Student: The target is a histidine kinase/HSP90-like ATPase domain-containing protein from Finegoldia.

Target sequence: MEEFRLSFQNEKENVSLIRLSASFIAMKCGFSVDDIEDIKLCASECLNLQRNRSKIIDCTMTIDDESLTLIFKLDGFNPRENNEKDKISEMIIQSLMDEYEINGSEIKVIKNRK

Starting nanobody sequence: QVQLVESGGGLVQPGGSLRLSCAASGFRLGDQISTWVRQAPGKGPEWIAVIMPSGGTARTDSTKGRFTISRDNAKNTLYLQMTSLKPEDTALYYCAKIDIDDGVDHKIYRGPGTQVTVSS

Here is the predicted structure of the unmutated complex.
């Protein structure tokens, strides 16, 4: 099991950091090209859910024999807030990943290896 | 020129079924994120279902599994199969494609919509 931790300013310009990092780590794990694209898009949508809520992005990526897990720490996400942009981001994430969970303290997504 | 044209709406009795179609031109549906959205009078838009280029789908819990999105790449057409229709499903239904430019903003291109009315 390997673990990678990233922390950076939540600025539009820094979306590339999470996408490139997720792509590299997924490639290391042997994910297919299609799965890598799904993981990259999922990472972007996870950042979209944090836009205007957290100033710092804190992401942990964990690799084991069966899966890649991304955990994003949250400040200030309230699931009771009805936000149309959040809904479409969540639906995109759900369509891409094998598991998705969000609560007031974190977003967790899992992609299983095939 | 990107174009999306919905069809298949109409008046239907409660418990009935409809299949909505969305004909796309100017782009390939199989290369884009596609979605169905509905808007009832006086309410905000509600995302119904999404389909990825890879074929993955998700749908809103509010319809309780009664609506299914699908795509025919050869016909470049998106579908929404609706079953067990209820009066609260009455709305303007439109399809849309979502461009995720640079991974930051969703750019949404939609059709004019087709009206679905569920009434006795």

Tutor: All structures here are computed rather than measured, as is every verdict on whether a mutation helps, harms or maintains binding.

Student: Numbering each chain sequentially, what does Ala58→Val do in the nanobody's CDR2?

Tutor: It ranks far lower than the starting design, which remains the parent sequence. The methyl group of Ala58 rests against the target's Met91, Gln94 and Ser95, on the face of a helix. With valine, the complex cannot be modelled reliably, so there are no new contacts to inspect. A reasonable inference is that a side chain branching so near the backbone needs more room than this helix leaves.

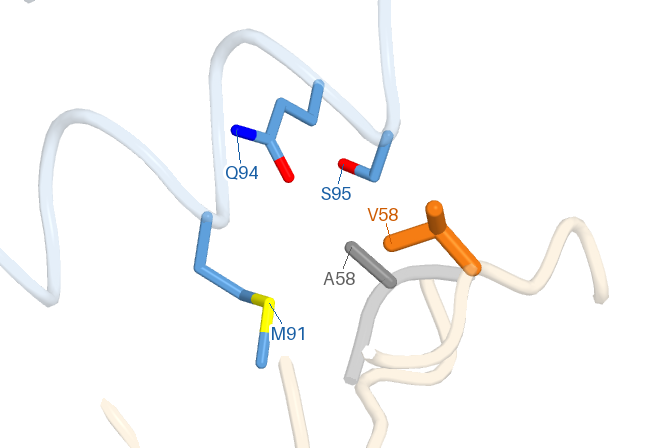
Ala58→Val beside the target's Met91, Gln94 and Ser95, with the old side chain gray, the new one orange and target residues blue. Throughout, dashed lines are the polar contacts of just the one model drawn; the text goes by what most predictions agree on, which may be fewer bonds.

Student: What about Asp105→Leu, in CDR3?

Tutor: That is predicted to weaken binding, and it is not kept. Asp105 forms a salt bridge with the target's Lys12, whereas leucine only grazes the target's Arg51. Both of those target residues are positively charged, so the likely cost is trading a complementary negative charge for a hydrocarbon with little to rest on.

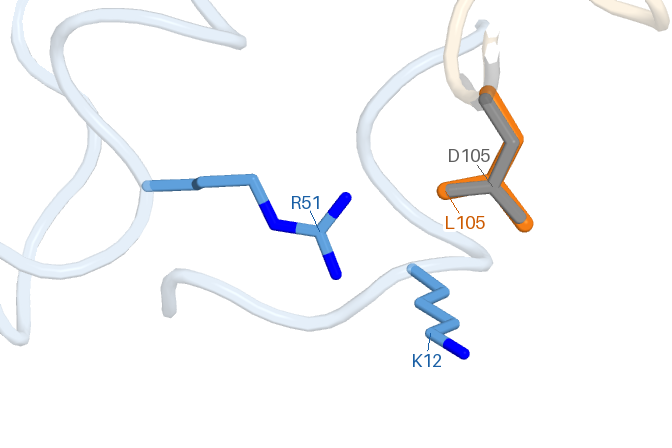
Asp105→Leu near the target's Lys12 and Arg51.

Student: How does Ala58→Ser/Ile100→Leu fare, changing CDR2 and CDR3 together?

Tutor: This variant outperforms the parent sequence in silico and takes its place. Ser58 still lies against the target's Gln94 and Ser95, and it makes a hydrogen bond to the backbone of Met91. Serine stays small while offering a hydroxyl, which seems to suit such a close approach. Leu100 touches the target's Leu41, as isoleucine did, with its branch one carbon farther out. The hydrogen bond is a tempting explanation, but the mutations arrive together and neither can be credited alone.

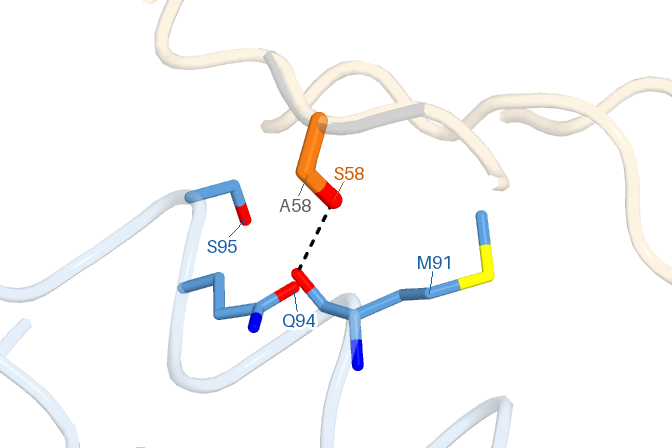
Ala58→Ser with the target's Met91, Gln94 and Ser95.

Student: With those two in place, what happens with Ile98→Phe in CDR3?

Tutor: It underperforms badly in silico, so isoleucine stays. Ile98 makes a hydrophobic contact with the target's Ile88, while the phenylalanine variant has no trustworthy placement on the target. Phenylalanine is hydrophobic too, which suggests that the trouble is the size and shape of its rigid ring.

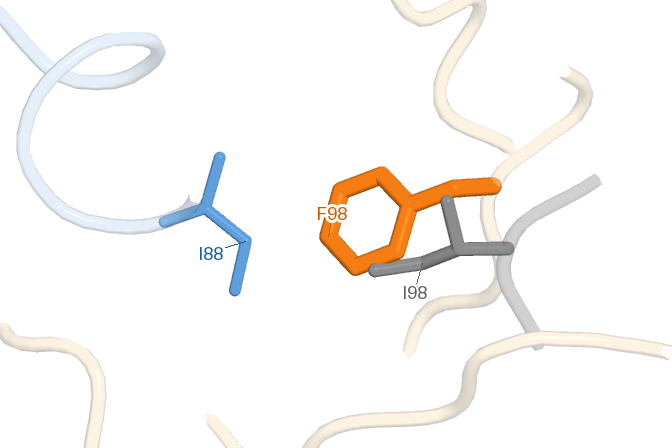
Ile98→Phe next to the target's Ile88.

Student: And Val50→Tyr, in CDR2?

Tutor: Binding is predicted to weaken sharply, and the parent sequence stands. Val50 sits against the target's Met91, a compact nonpolar group meeting a flexible one. Tyrosine leaves the bound arrangement uncertain. Its much larger ring may crowd the helix carrying Met91, though there are no dependable contacts to confirm that.

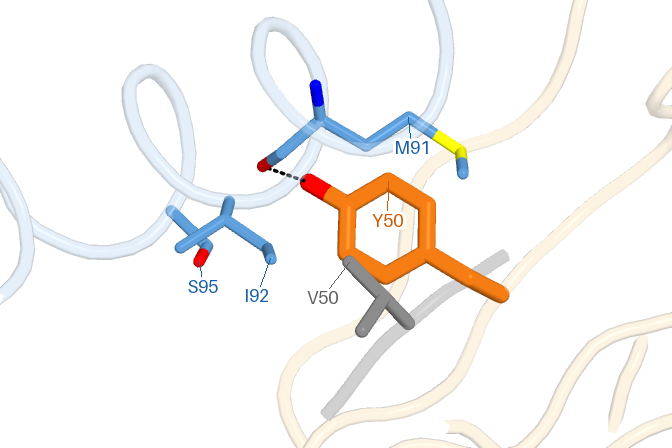
Val50→Tyr with the target's Met91, Ile92 and Ser95.

Student: Farther along that loop, what does Gly56→Asn do?

Tutor: It ranks about level with the parent sequence, so glycine is retained. Gly56 only brushes the target's Ser95. Asparagine settles against that residue and hydrogen-bonds to its backbone, but the binder's Ser58 loses contact with the target's Gln94. The gain and loss may cancel, so a new hydrogen bond has to be weighed against what happens around it.

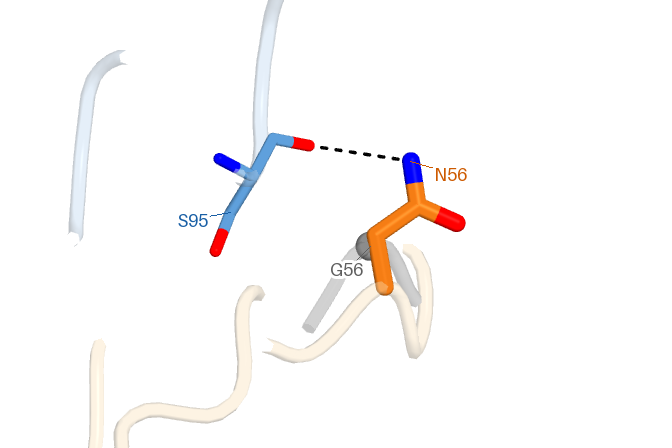
Gly56→Asn beside the target's Ser95.

Student: How does Ile98→Trp compare with the parent sequence?

Tutor: It ranks far lower and is dropped. Where isoleucine meets the target's Ile88, tryptophan brings a broad double ring, and no credible model of the complex emerges. Both aromatic replacements therefore point to the same inference, that this position has room for an aliphatic side chain but little more.

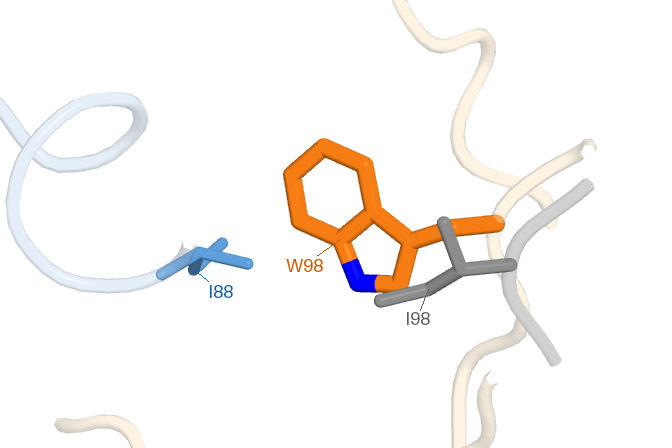
Ile98→Trp next to the target's Ile88.

Student: What is the prediction for Asp105→Tyr?

Tutor: Weaker predicted binding, so aspartate remains. In the current parent sequence, Asp105 forms salt bridges with the target's Lys12 and Arg51. Tyrosine leans on Lys12 but cannot pair with its charge. Elsewhere, the binder's Ile33 picks up the target's Leu41, while its Ser58 and Val104 lose the target's Gln94 and Lys12, respectively. Since leucine also falls short here, the missing negative charge is the probable common cause.

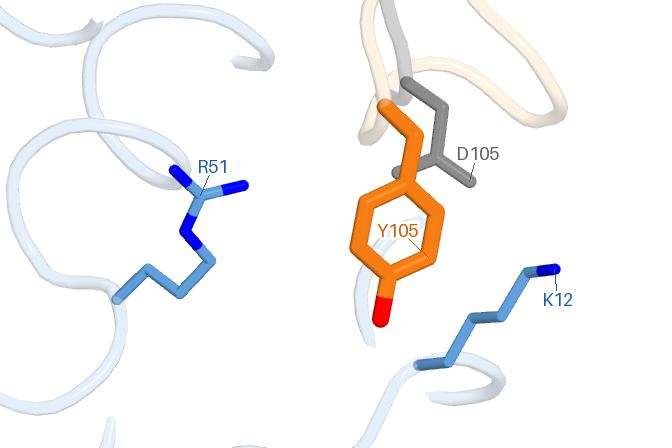
Asp105→Tyr near the target's Lys12 and Arg51.

Student: What comes of Arg59→His/His106→Leu, in CDR2 and CDR3?

Tutor: The pair underperforms by a wide margin in silico, and neither mutation is kept. Position 59 hardly reaches the target's Met91 with either side chain. His106 hydrogen-bonds to the target's Glu45, whereas leucine touches Glu45 and Ile92 but offers the carboxylate no polar partner. The binder's Ser58 also loses its hydrogen bond to the Met91 backbone, and its Val104 leaves the target's Val15. Losing the histidine's bond is a plausible cause, but its effect cannot be separated from that of removing the arginine.

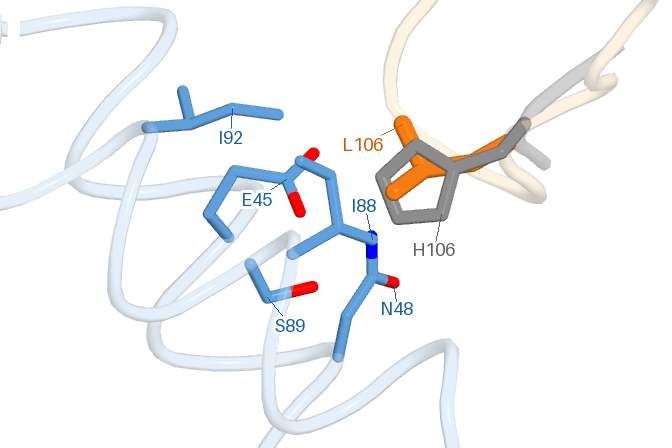
His106→Leu among the target's Glu45, Asn48, Ile88, Ser89 and Ile92.

Student: Over in CDR1, what about Asp31→Gln?

Tutor: It is predicted to strengthen binding, and this variant becomes the parent sequence. Neither aspartate nor glutamine makes a lasting contact with the target, so the contacts don't explain the result. Removing a negative charge could alter longer-range electrostatics or the loop's preferred shape, but that is conjecture.

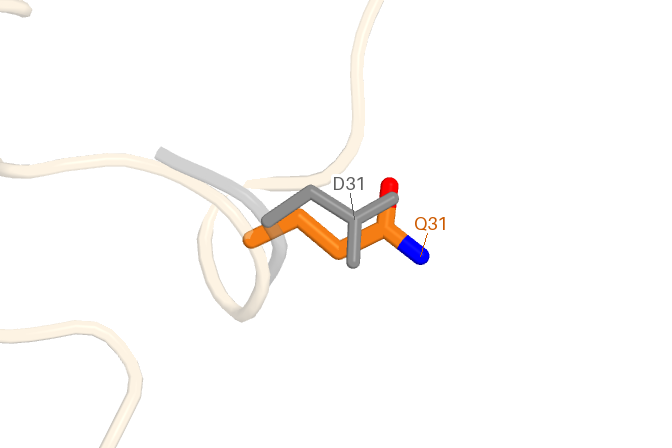
Asp31→Gln, with no target residue near enough to be drawn.

Student: How does Val104→Asn do in CDR3?

Tutor: It ranks lower, leaving the parent sequence unchanged. Val104 rests on the target's Val15, and its backbone hydrogen-bonds to Asn48. Asparagine keeps that bond and trades Val15 for contact with the target's Ser44. It also hydrogen-bonds to the target's Arg19, Asn48 and Ser44 backbone, and through its own backbone to Arg51, which gains a salt bridge with the binder's Asp105.

However, the binder's Leu100 comes away from the target's Leu41, and its Gly103 loses a backbone hydrogen bond to Ser44. Polar groups must shed water to pair up, so the new bonds may not repay these losses.

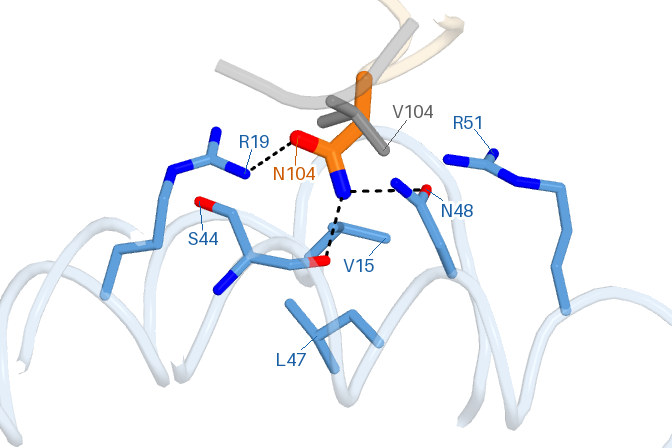
Val104→Asn among the target's Val15, Arg19, Ser44, Asn48 and Arg51.

Student: What does Met52→Val do in CDR2?

Tutor: It outperforms the parent sequence in silico and is carried forward. Met52 reaches the target's Ile92, Ser95 and Leu96. The shorter valine keeps Ser95 and Leu96, while the binder's Val50 takes over the contact with Ile92. The binder's Asp105 also gains a salt bridge with the target's Arg51. Perhaps the two valines fit this helix more neatly, with less flexibility to give up than methionine has.

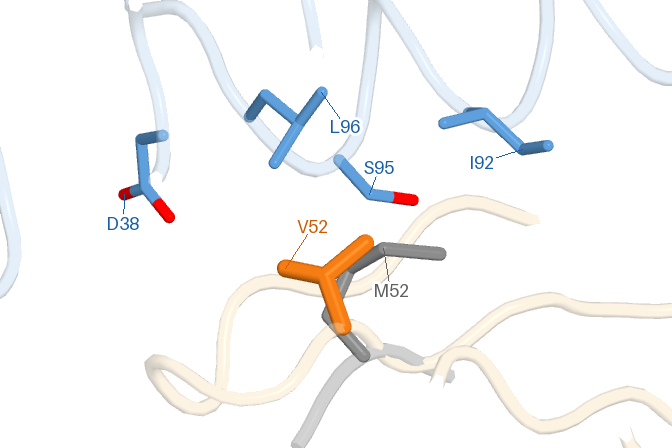
Met52→Val with the target's Asp38, Ile92, Ser95 and Leu96.

Student: On that new parent sequence, how does Gly56→Asp fare?

Tutor: It is predicted to weaken binding greatly, so glycine stays. Either residue only skims the target's Ser95, and the visible changes are nearby. The binder's Ser54 loses its hydrogen bond to the target's Asp38, and its Ser58 no longer nestles against the target's Gln94 and Ser95. Asparagine is similar in size and is tolerated in an earlier parent sequence, so charge is the likelier problem, possibly through repulsion from Asp38.

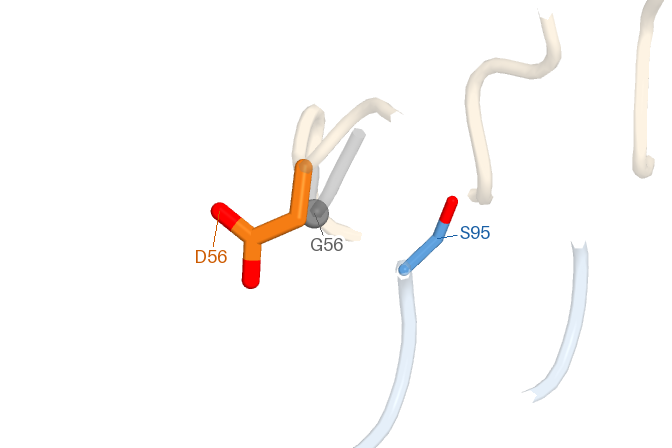
Gly56→Asp beside the target's Ser95.

Student: And Thr57→Ser, next door?

Tutor: Predicted binding is essentially unchanged, and the mutation is not adopted. Both residues sit at the fringe of the target's Gln94 and Ser95. The binder's framework Trp47 gains a hydrogen bond to the target's Glu84, while its Ser58 loses some contact with the target's Met91. Threonine's extra methyl group appears to matter little.

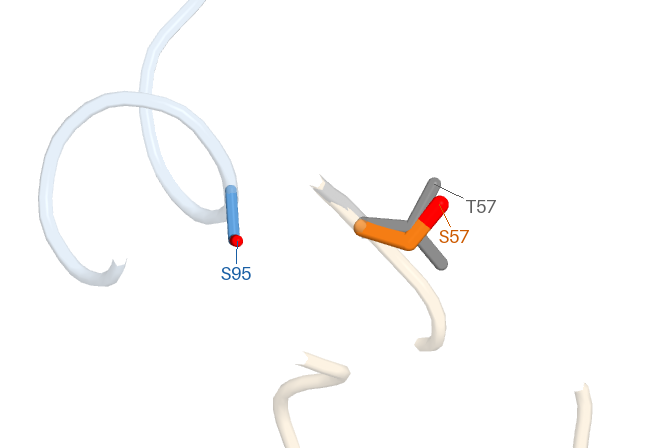
Thr57→Ser beside the target's Ser95.

Student: What about Thr57→Asn/Val104→Lys?

Tutor: This variant underperforms in silico and is set aside. Asn57 stays as peripheral as threonine. Lys104 keeps contact with the target's Lys12 but exchanges Val15 for Arg51, and its backbone hydrogen bond moves from the target's Asn48 to Arg51. The binder's Leu100 gains contact with the target's Glu45. Meanwhile, the binder loses the Asp105 salt bridge to Lys12, the Gly103 backbone bond to Ser44 and the Ser58 packing against Met91. A positive charge between two positive target residues looks unfavorable, although no variant tests the lysine alone.

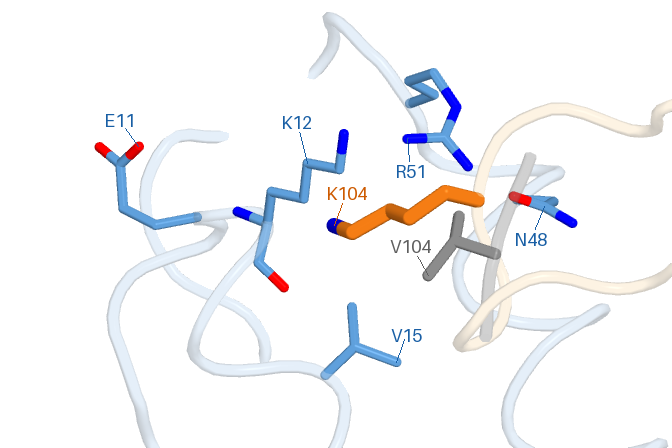
Val104→Lys among the target's Glu11, Lys12, Val15, Asn48 and Arg51.

Student: How does Val104→Asn fare now that the binder carries Val52?

Tutor: It ranks about the same as the parent sequence, which keeps its valine. Asn104 gives up the target's Lys12 but holds on to Val15 and the backbone bond to Asn48. It also touches the target's Ser44 and adds hydrogen bonds to that residue's backbone and to Asn48. The binder's Gly103 again loses its bond to Ser44, but this time Leu100 stays on the target's Leu41. Preserved hydrophobic contacts may be why the same mutation costs something with Met52 and is neutral with Val52.

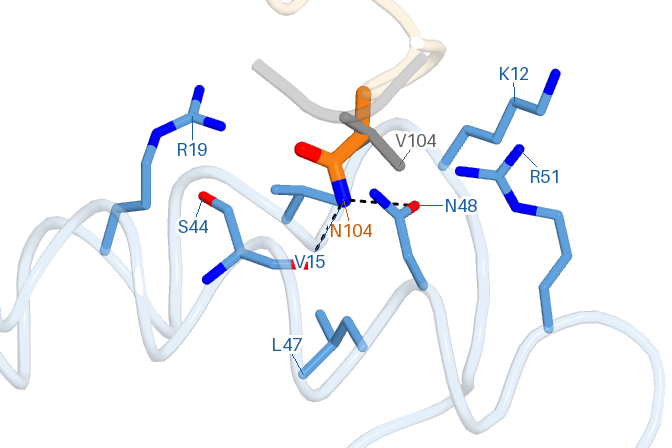
Val104→Asn among the target's Lys12, Val15, Arg19, Ser44, Asn48 and Arg51.

Student: What does Leu100→Tyr do in CDR3?

Tutor: It performs on a par with the parent sequence in silico, so leucine remains. Tyrosine preserves the contact with the target's Leu41 and extends to Glu45, touching it and forming a hydrogen bond. This position apparently has room for a ring, unlike position 98, but the cost of taking polar groups out of water may offset the added bond.

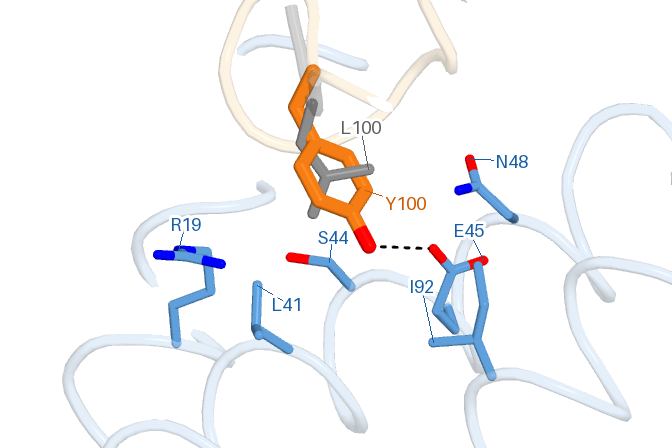
Leu100→Tyr with the target's Arg19, Leu41, Ser44, Glu45, Asn48 and Ile92.

Student: Which design comes out best overall?

Tutor: The one carrying Asp31→Gln/Met52→Val/Ala58→Ser/Ile100→Leu. It ranks far higher than the starting nanobody, and its interface is predicted with confidence.

Its sequence is: QVQLVESGGGLVQPGGSLRLSCAASGFRLGQQISTWVRQAPGKGPEWIAVIVPSGGTSRTDSTKGRFTISRDNAKNTLYLQMTSLKPEDTALYYCAKIDLDDGVDHKIYRGPGTQVTVSS

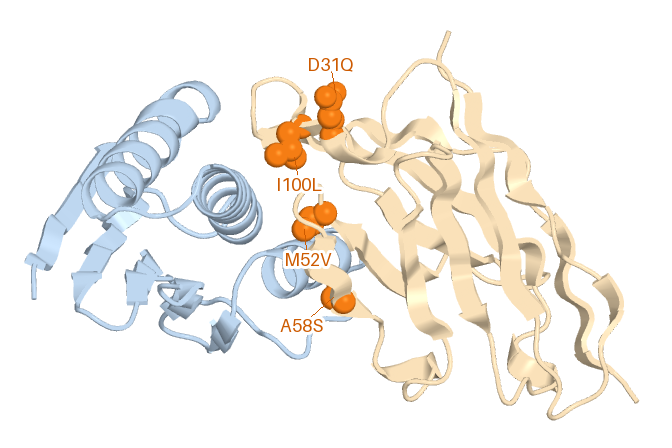
The whole final complex, with the target pale blue, the binder pale orange and side chains that differ from the start as orange spheres.

Student: So what does this target want from a binder?

Tutor: The predictions favor a close, largely hydrophobic fit along the target's helix from Ile88 to Leu96. The binder supplies it through Ile33, Val50, Val52 and Ile98, together with Trp47, which also hydrogen-bonds to the target's Glu84 backbone. Compact aliphatic side chains suit binder positions 50, 52 and 98. Position 58 seems to need a small residue, and in the best design its serine hydrogen-bonds to the target's Ser95 and Met91 backbone. Position 100 covers the target's Leu41 with either leucine or tyrosine.

Around that patch, the predictions favor matched polar partners. A negative charge at binder position 105 meets the target's Lys12 and Arg51, with the binder's Asp102 also pairing with Lys12. The binder's His106 and Ser54 hydrogen-bond to the target's Glu45 and Asp38, respectively. Valine suits position 104, where tolerance of asparagine depends on the rest of the sequence, and glutamine is preferred to aspartate at 31 for reasons that remain unclear.

They disfavor aromatic rings at binder positions 50 and 98, valine at 58, a negative charge at 56 and loss of the charge at 105. Lysine at 104 and leucine at 106 are suspect too, though each appears only alongside another mutation. Extra hydrogen bonds are no guarantee of a higher rank, especially when they displace contacts the binder already makes.